Target, a STAS/SEC14 domain-containing protein from Pseudomonadota: MGHTVFLSDCGRFVGCRVHEDVTIERARRFTEDTVAFGKARRITLFLYDVRGARNIETVFHNYRFANEDMARLNVNRAGSVAVVTDPDDHSHDFVETAVRNAGYDVRMFGDYDSAVCWLLTRQRPALGAQQ

Starting antibody Fv: VH: QVQLVQSGAEVKKPGASVKVSCKASGYTFTSYSMHWVRQAPGQGLEWMGETNLGYPRETYNEKFKGKATMTRDTSTSTAYMELSSLRSEDTAVYYCTILTNVRGALDYWGQGTLVTVSS VL: DIVMTQTPLSLSVTPGQPASISCRSSQSLGGGPAPLLLEWYLQKPGQSPKLLIYKASNRASGVPDRFSGSGSGTDFTLKISRVEAEDVGVYYCFQLVQAPATFGQGTKLEIK

The predicted pose of the binder on its target:
């Protein structure tokens, strides 16, 4: 089992715990599953927990993921994504840079609670938006 | 501060091999990809390939597949590039450089290693 | 392979005058608000290359504000508003969008 998609206890974000080191093929799979789960529930807040999983992909594949695969996989550009890493794991930093440069609202965090706190601040529409 | 210190100049005969080292300090060695760039005398820069320093995953410029092999020793924070079956055309300065994730650019460069292939 | 073509290949500039170097890629390096891995490097005589500009237009740490980069798609420009003696060397553009990563041929800048 390579990843687990779940609804948060508060119901406001979708989570994905990644159990394996990240390649472009695995990233396509867990992103597709997570996005589909959120879309079915009209949720635009996502948390990816990659603690214990390193990004082992090349710079070229990480760049392609950010600039091609995310659009192909229908990642919501209006949504927000928190990524939880081990504090000393910098292997995911390039994909964060590439994804942010592609125009997505993504941030890395060294602990789960900080990630959740930030993520919940992102869903404050000015007026009337539901769910 | 980040430093990349390369091994010294080498003189080799055609057909030999050489292994250039690049010792890194001032950062966690497995955090960034390492790139190798060559410069023949009087010529421009040429990208040779990339390796992930935390996991053996490489992208080679096709021109150098079979010629160059990139490896690492994480216990000594040292990256290596081996060149096999040396020819006079392989005479060049070889640079190691790292891509930092904040800029997405080759921020830090080694001093270069001159490899001279002559009979 | 993406070919990076620089013009001119050589510049001779009077100190205090502007300089402009063009870099054209054989394929688009992408669009949007600078999602580009397009960089400029300076190699001074006897030295390793040094990053000047990343993401087409951002100056690296310690690079004077007389250097500026611009462009998108296939056309990119490095400008020096007032050339100084310390600017002598060879300038390279570089793409890291598609393997193999490629440099331009270089533009040698000299002082008249």
């Amino acid at each position: 089992m390579g990843h687990t998609v779940f609804l948060s206890d508060c119901g406001r974000f979708v989570g994905c715990r990644v159990h394996e080191d990240v390649t472009i093929e695995r990233a396509r799979r867990f992103t597709e599953d997570t996005v589909a789960f959120g879309k079915a529930r009209r949720i635009t807040l996502f948390l990816y927990d990659v603690r214990g999983a390193r990004n082992i992909e090349t710079v070229f594949h990480n760049y392609r993921f950010a600039n091609e695969d995310m659009a192909r996989l229908n990642v919501n550009r209006a949504g927000s994504v928190a990524v939880v890493t081990d504090p000393d794991d910098h292997s995911h930093d390039f994909v964060e840079t590439a994804v942010r440069n592609a125009g997505y609202d993504v941030r890395m965090f060294g602990d789960y609670d900080s990630a959740v706190c930030w993520l919940l601040t992102r869903q404050r529409p000015a007026l009337g938006a539901q769910q | 501060q980040v430093q990349l210190v390369q091994s010294g100049a080498e003189v080799k005969k055609p057909g030999a091999s050489v292994k250039v080292s690049c010792k890194a300090s001032g950062y966690t060695f497995t955090s960034y990809s390492m790139h190798w760039v060559r410069q023949a005398p009087g010529q421009g820069l040429e990208w040779m390939g990339e390796t992930n320093l935390g996991y053996p995953r490489e992208t080679y410029n096709e021109k150098f597949k079979g010629k160059a092999t990139m490896t690492r020793d994480t216990s000594t924070s040292t990256a290596y590039m081996e060149l096999s079956s040396l020819r006079s055309e392989d005479t060049a300065v070889y640079y190691c450089t790292i891509l930092t994730n904040v800029r997405g650019a080759l921020d830090y460069w080694g001093q270069g290693t001159l490899v001279t292939v002559s009979s | 392979d993406i070919v990076m073509t620089q013009t001119p290949l050589s510049l001779s500039v009077t100190p205090g005058q502007p300089a402009s170097i063009s870099c054209r890629s054989s394929q688009s390096l992408g669009g949007g608000p600078a999602p580009l891995l397009l960089e400029w490097y300076l190699q001074k005589p006897g030295q390793s290359p040094k990053l000047l500009i990343y993401k087409a237009s951002n100056r690296a740490s310690g690079v004077p504000d007389r250097f500026s980069g611009s462009g998108s798609g296939t056309d990119f420009t490095l400008k020096i508003s007032r050339v100084e003696a310390e600017d002598v060397g060879v300038y390279y553009c570089f793409q890291l969008v598609q393997a193999p990563a490629t440099f331009g041929q270089g533009t040698k800048l000299e002082i008249k």

The site includes a loop and helix running from Arg54 to Glu68, with hydrophobic Val59, Phe60 and Tyr63, and a second stretch around His90 and Phe94. Antibody residues carry H: (heavy) or L: (light) and are numbered sequentially along each chain; target residues have no prefix. All structures and binding outcomes here are computed, not measured. Each step modifies the running best, initially the starting design.

Step 1. H:Gly54 has no steady target contact, while L:Leu37 rests against Tyr63 and Phe94. What does H:G54F + L:L37I do?

Result: The calculation strongly disfavors it and finds no reliable pose. Isoleucine's earlier branching may fit the two rings poorly, or the heavy-chain loop may need glycine's flexibility.

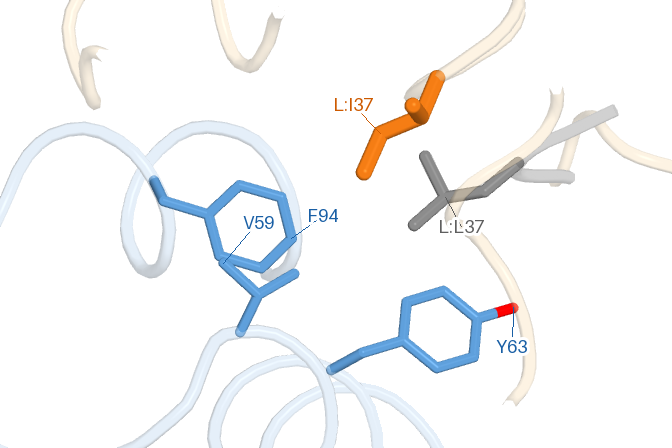
L:L37I beside Val59, Tyr63 and Phe94, with the old side chain gray, the new one orange and target residues blue. The close-ups each come from a single predicted structure, whose polar contacts are dashed; the text counts only contacts that most of the models share.

Step 2. H:Tyr55 lies against Ile56, and H:Thr59 against Phe60. How does H:Y55F + H:T59A fare?

Result: It is predicted to be very damaging, leaving the pose uncertain. Phenylalanine preserves the ring, so trimming the threonine beside Phe60 seems the likelier cause.

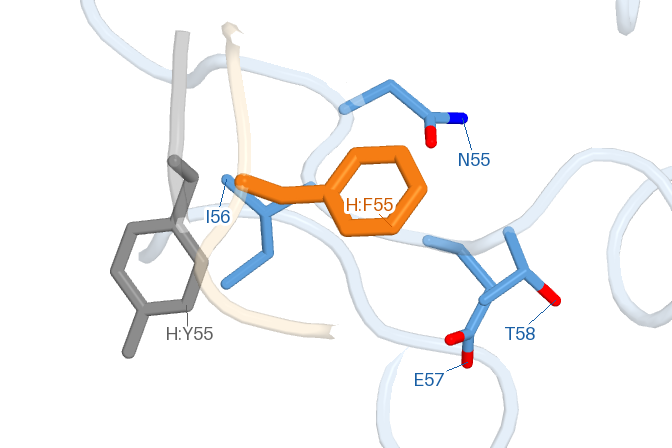
H:Y55F overlaid near Asn55, Ile56, Glu57 and Thr58.

Step 3. What follows from H:Y55H + L:L37M, which alters the ring on Ile56 and the leucine on Tyr63 and Phe94?

Result: The pair is disfavored by the calculation, with no dependable placement. Flexible methionine may fill leucine's space less well, though histidine could also contribute.

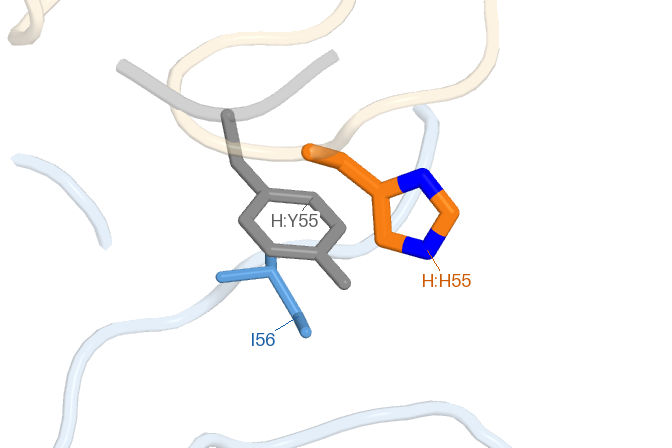
H:Y55H overlaid beside Ile56.

Step 4. H:Y55D + L:L96N puts polar groups where tyrosine meets Ile56 and leucine meets Phe60. What happens?

Result: Severe damage is predicted, and the contacts cannot be assigned. Asparagine is plausibly a poor substitute for leucine against a nonpolar ring, but its effect is not isolated.

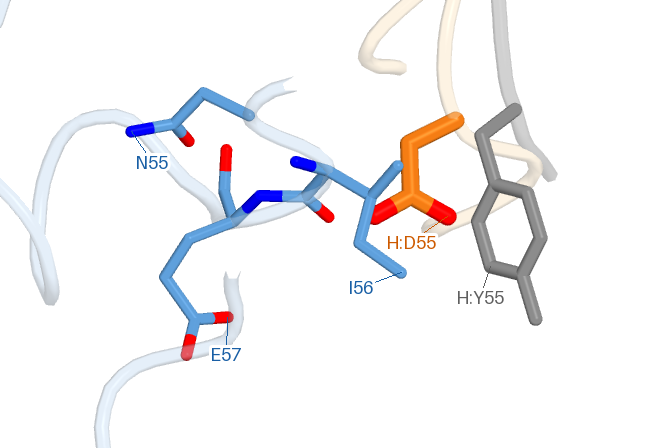
H:Y55D overlaid near Asn55, Ile56 and Glu57.

Step 5. H:G54D + H:T59Y replaces a glycine with no steady partner and enlarges the threonine on Phe60. How does this compare?

Result: The calculation disfavors it and settles on no clear pose. Tyrosine may crowd Phe60, or losing glycine may strain the loop.

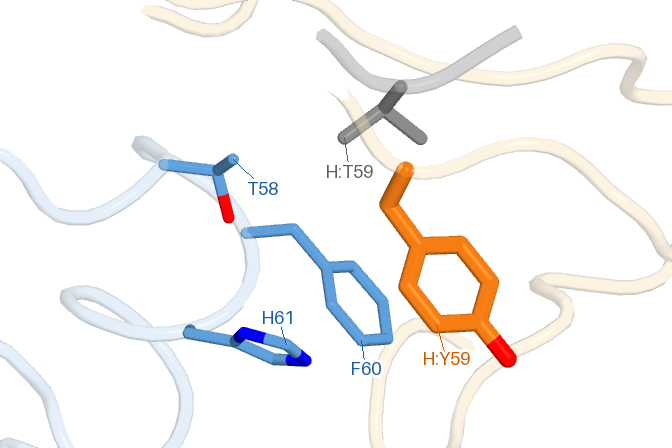
H:T59Y with Thr58, Phe60 and His61.

Step 6. The backbone of H:Thr30 hydrogen-bonds to Arg54, and H:Thr59 touches Phe60. What is the effect of H:T30R + H:T59G?

Result: This is predicted to be damaging, again without a trustworthy pose. Glycine offers Phe60 no side chain, and the new arginine may repel Arg54; either could account for it.

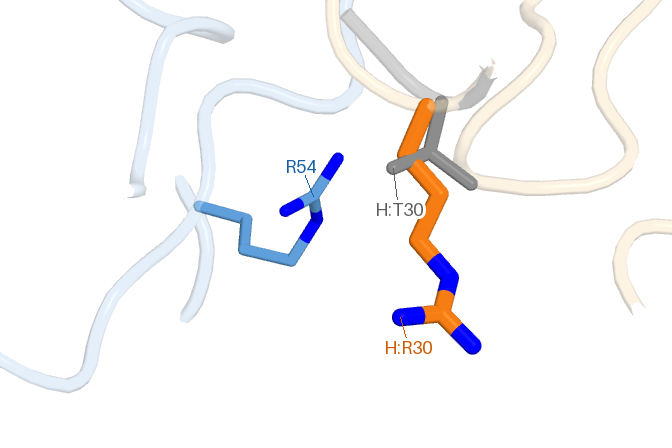
H:T30R overlaid beside Arg54.

Step 7. L:Leu29 grazes Tyr63, and L:Gly30 makes no steady contact. What comes of L:L29P + L:G30L?

Result: The pair is favored by the calculation and becomes the running best. L:Pro29 sits against Tyr63, while L:Leu30 reaches Tyr63, Arg64 and Glu68. L:Ala34 also meets Tyr63, and H:Tyr32 meets His90. H:Asn101 shifts its hydrogen bond from His90 to Asp93, and both it and L:Leu37 leave Phe94. Proline may stiffen the loop while leucine adds buried surface along the helix.

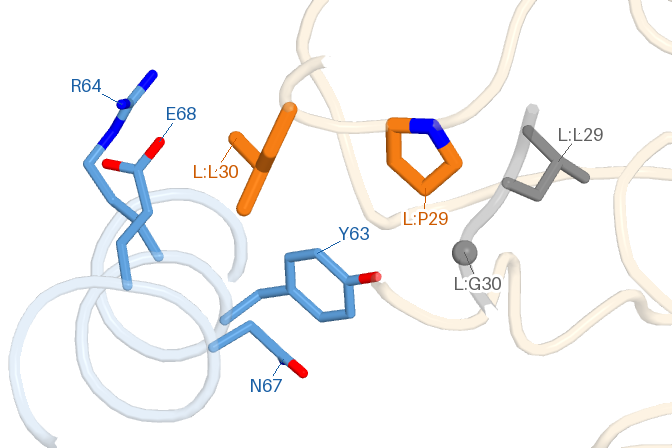
L:L29P + L:G30L overlaid near Tyr63, Arg64, Asn67 and Glu68.

Step 8. H:Ser31 touches His90, and L:Leu30 spans Tyr63, Arg64 and Glu68. How does H:S31F + L:L30V perform?

Result: It is strongly disfavored by the calculation, and no convincing pose emerges. Phenylalanine may be too bulky beside His90, and valine too short to reach the helix.

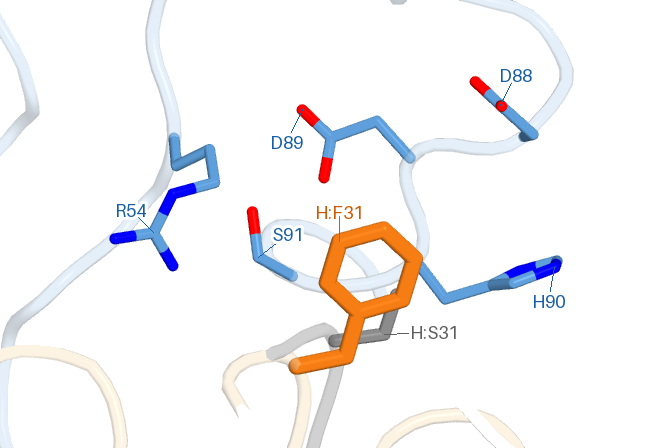
H:S31F among Arg54, Asp88, Asp89, His90 and Ser91.

Step 9. H:Thr59 contacts Phe60, while L:Leu96 contacts Val59 and Phe60. What if both grow, through H:T59R + L:L96F?

Result: The swaps are predicted to be highly damaging, with the pose unresolved. The space around Phe60 may be too tight for larger side chains.

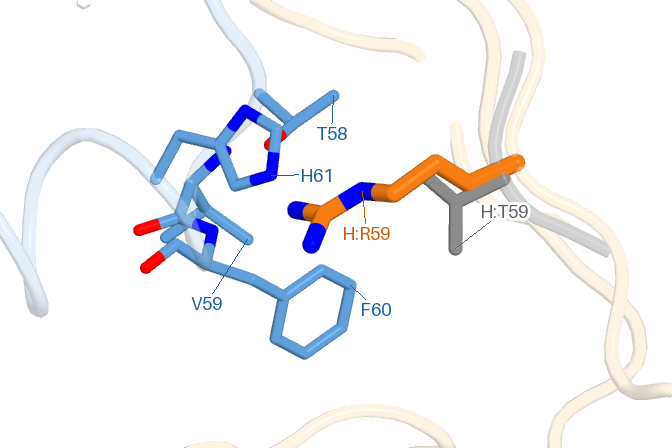
H:T59R overlaid near Thr58, Val59, Phe60 and His61.

Step 10. H:Asn101 touches and hydrogen-bonds to Asp93; L:Pro33 has no steady partner. What does H:N101G + L:P33V bring?

Result: The calculation strongly favors it, and both swaps are carried forward. The backbones of H:Gly101 and H:Val102 hydrogen-bond to Thr97, H:Val102 lies against Asp93, and L:Leu37 regains Phe94. L:Val33 only brushes Glu68, and L:Lys55 loses its hydrogen bond to the target's Asn101. Removing a side chain may let the heavy-chain backbone approach the helix, although releasing the proline's constraint could also help.

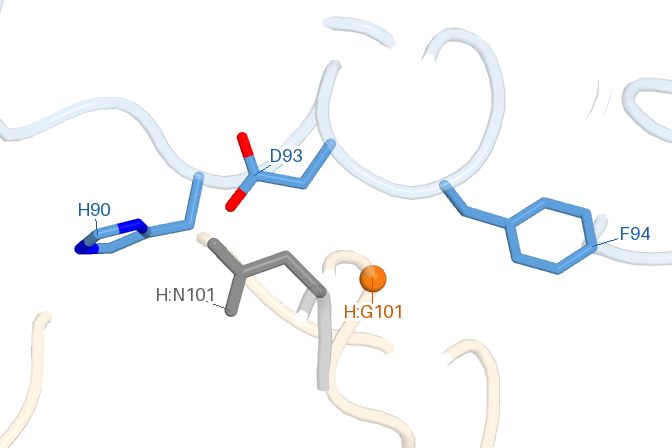
H:N101G with His90, Asp93 and Phe94.

Step 11. H:Ser31 touches His90 and shares a backbone hydrogen bond with Ser91, while L:Ala99 borders Phe60. How does H:S31D + L:A99R turn out?

Result: It is predicted to be very damaging, and its placement is unreliable. Aspartate may be repelled by Asp88 and Asp89, while arginine may bring too much bulk and charge to Phe60.

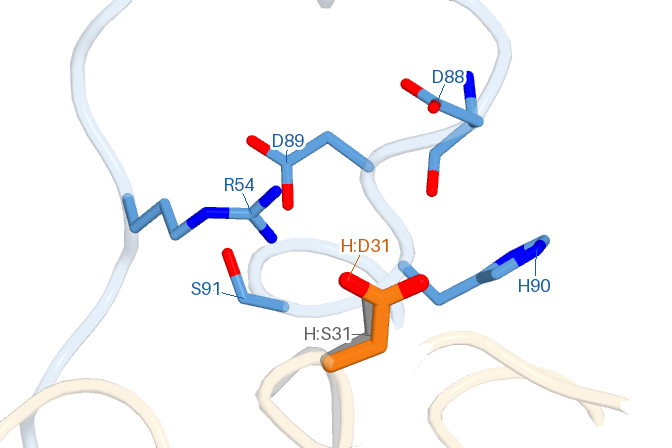
H:S31D overlaid near Arg54, Asp88, Asp89, His90 and Ser91.

Step 12. H:Thr28 skims Asp88, and H:Tyr55 still rests on Ile56. What is expected of H:T28S + H:Y55F?

Result: The pair is predicted to be tolerated, faring about the same, so the running best stays. H:Ser28 has no steady contact, H:Phe55 keeps Ile56, and H:Thr30 gains a hydrogen bond to Arg54. The tyrosine hydroxyl appears dispensable, which supports suspecting H:T59A in step 2.

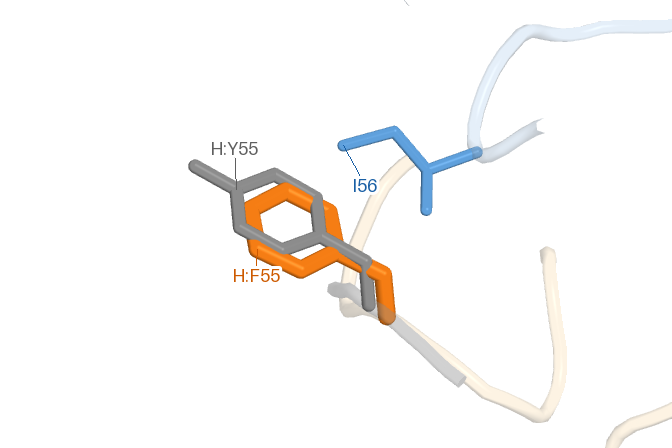
H:Y55F beside Ile56.

Step 13. In the running best, H:Thr30 only grazes Arg54, and H:Tyr55 contacts Ile56. What happens when H:T30D + H:Y55E makes both acidic?

Result: This is predicted to be advantageous and becomes the running best. H:Asp30 still only grazes Arg54, and H:Glu55 has no steady contact. H:Asn52, however, gains a hydrogen bond to the Glu57 backbone, and H:Arg57 trades Ile56 and Thr58 for contact with Thr23 and a salt bridge to Glu25. L:Leu30 loses Tyr63. The benefit seems indirect, perhaps because removing the ring lets neighboring residues resettle.

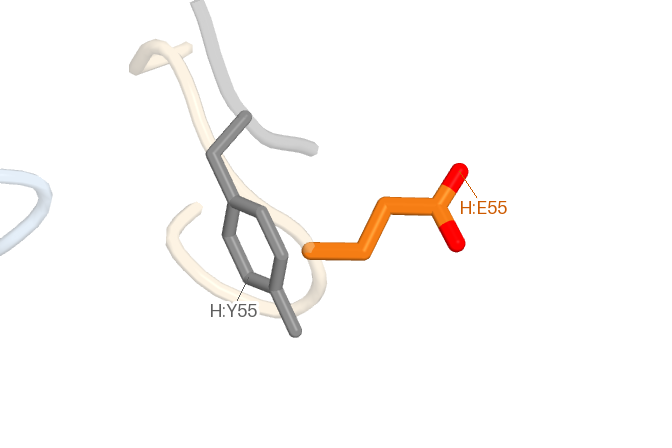
H:Y55E in overlay, with no target residue near enough to draw.

Step 14. L:Leu30 now leans on Arg64, and L:Val97 on Tyr63. Where does L:L30Q + L:V97F lead?

Result: The calculation disfavors it. L:Gln30 merely brushes Tyr63, Asn67 and Glu68, while L:Phe97 retains Tyr63. Contacts form elsewhere, including L:Leu36 with Tyr63, but L:Ala34 loses Tyr63 and Asn67, and H:Leu99 loses Phe94. Glutamine may lack leucine's nonpolar fit, or the larger ring may displace its neighbors.

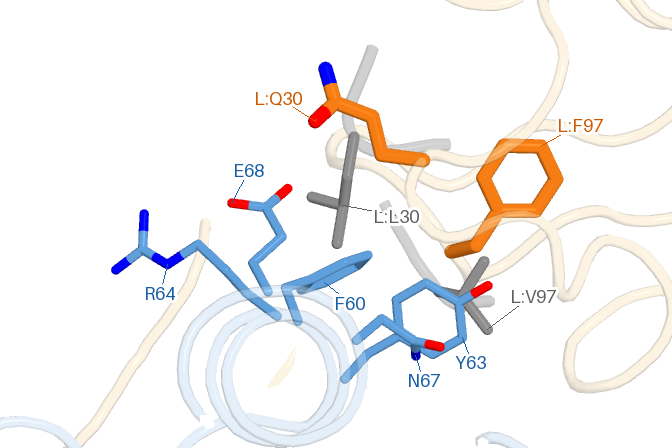
L:L30Q + L:V97F with Phe60, Tyr63, Arg64, Asn67 and Glu68.

Step 15. L:L30E + L:A34D replaces the leucine on Arg64 and the alanine on Tyr63 and Asn67. How do these acids fare?

Result: They are predicted to be severely damaging. L:Glu30 finds no steady partner, not even Arg64. L:Asp34 touches and hydrogen-bonds to Tyr63, and L:Leu36 meets Ala98, but the L:Pro35 backbone loses its bond to Tyr63 and H:Leu99 leaves Phe94. The new hydrogen bond probably cannot repay the lost packing and the cost of partly burying a charge.

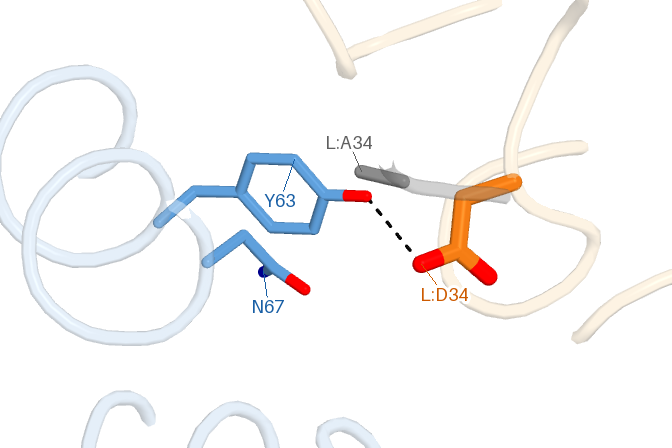
L:A34D overlaid beside Tyr63 and Asn67.

The overall best is the design from step 13, which the calculation strongly favors over the start. It carries H:T30D + H:Y55E + H:N101G + L:L29P + L:G30L + L:P33V.

Final sequence: VH: QVQLVQSGAEVKKPGASVKVSCKASGYTFDSYSMHWVRQAPGQGLEWMGETNLGEPRETYNEKFKGKATMTRDTSTSTAYMELSSLRSEDTAVYYCTILTGVRGALDYWGQGTLVTVSS VL: DIVMTQTPLSLSVTPGQPASISCRSSQSPLGGVAPLLLEWYLQKPGQSPKLLIYKASNRASGVPDRFSGSGSGTDFTLKISRVEAEDVGVYYCFQLVQAPATFGQGTKLEIK

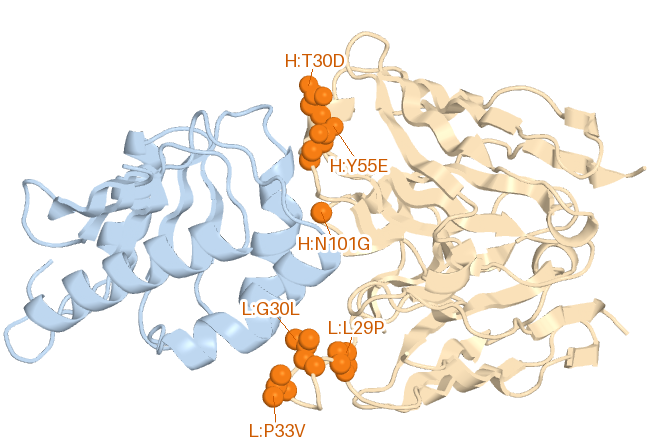
The final complex, with the target pale blue, the antibody pale orange and side chains that differ from the start as orange spheres.

The predictions favor a close, largely nonpolar fit around Val59, Phe60, Tyr63 and Phe94. Phe60 is surrounded by H:Trp47, H:Thr59, L:Leu96 and the small L:Ala99 and L:Ala101. Aliphatic L:Ala34, L:Leu37 and L:Val97 meet Tyr63, H:Leu99 bridges Val59 and Phe94, and L:Leu30 extends the interface to Arg64.

Around this core, they favor small H:Ser31 beside His90, glycine at H:101 with backbone bonds to Thr97, H:Glu50 and H:Asn52 bonding to the target backbone, and positive H:Arg57 pairing with Glu25 and Glu57. Acids are accepted together at the peripheral H:30 and H:55.

The predictions argue against resizing H:Thr59, replacing H:Gly54 or the leucines at L:30, L:37 and L:96, and adding bulk or charge at H:31, L:34 or L:99. Because every swap is tested in a pair, these single-position preferences remain inferences.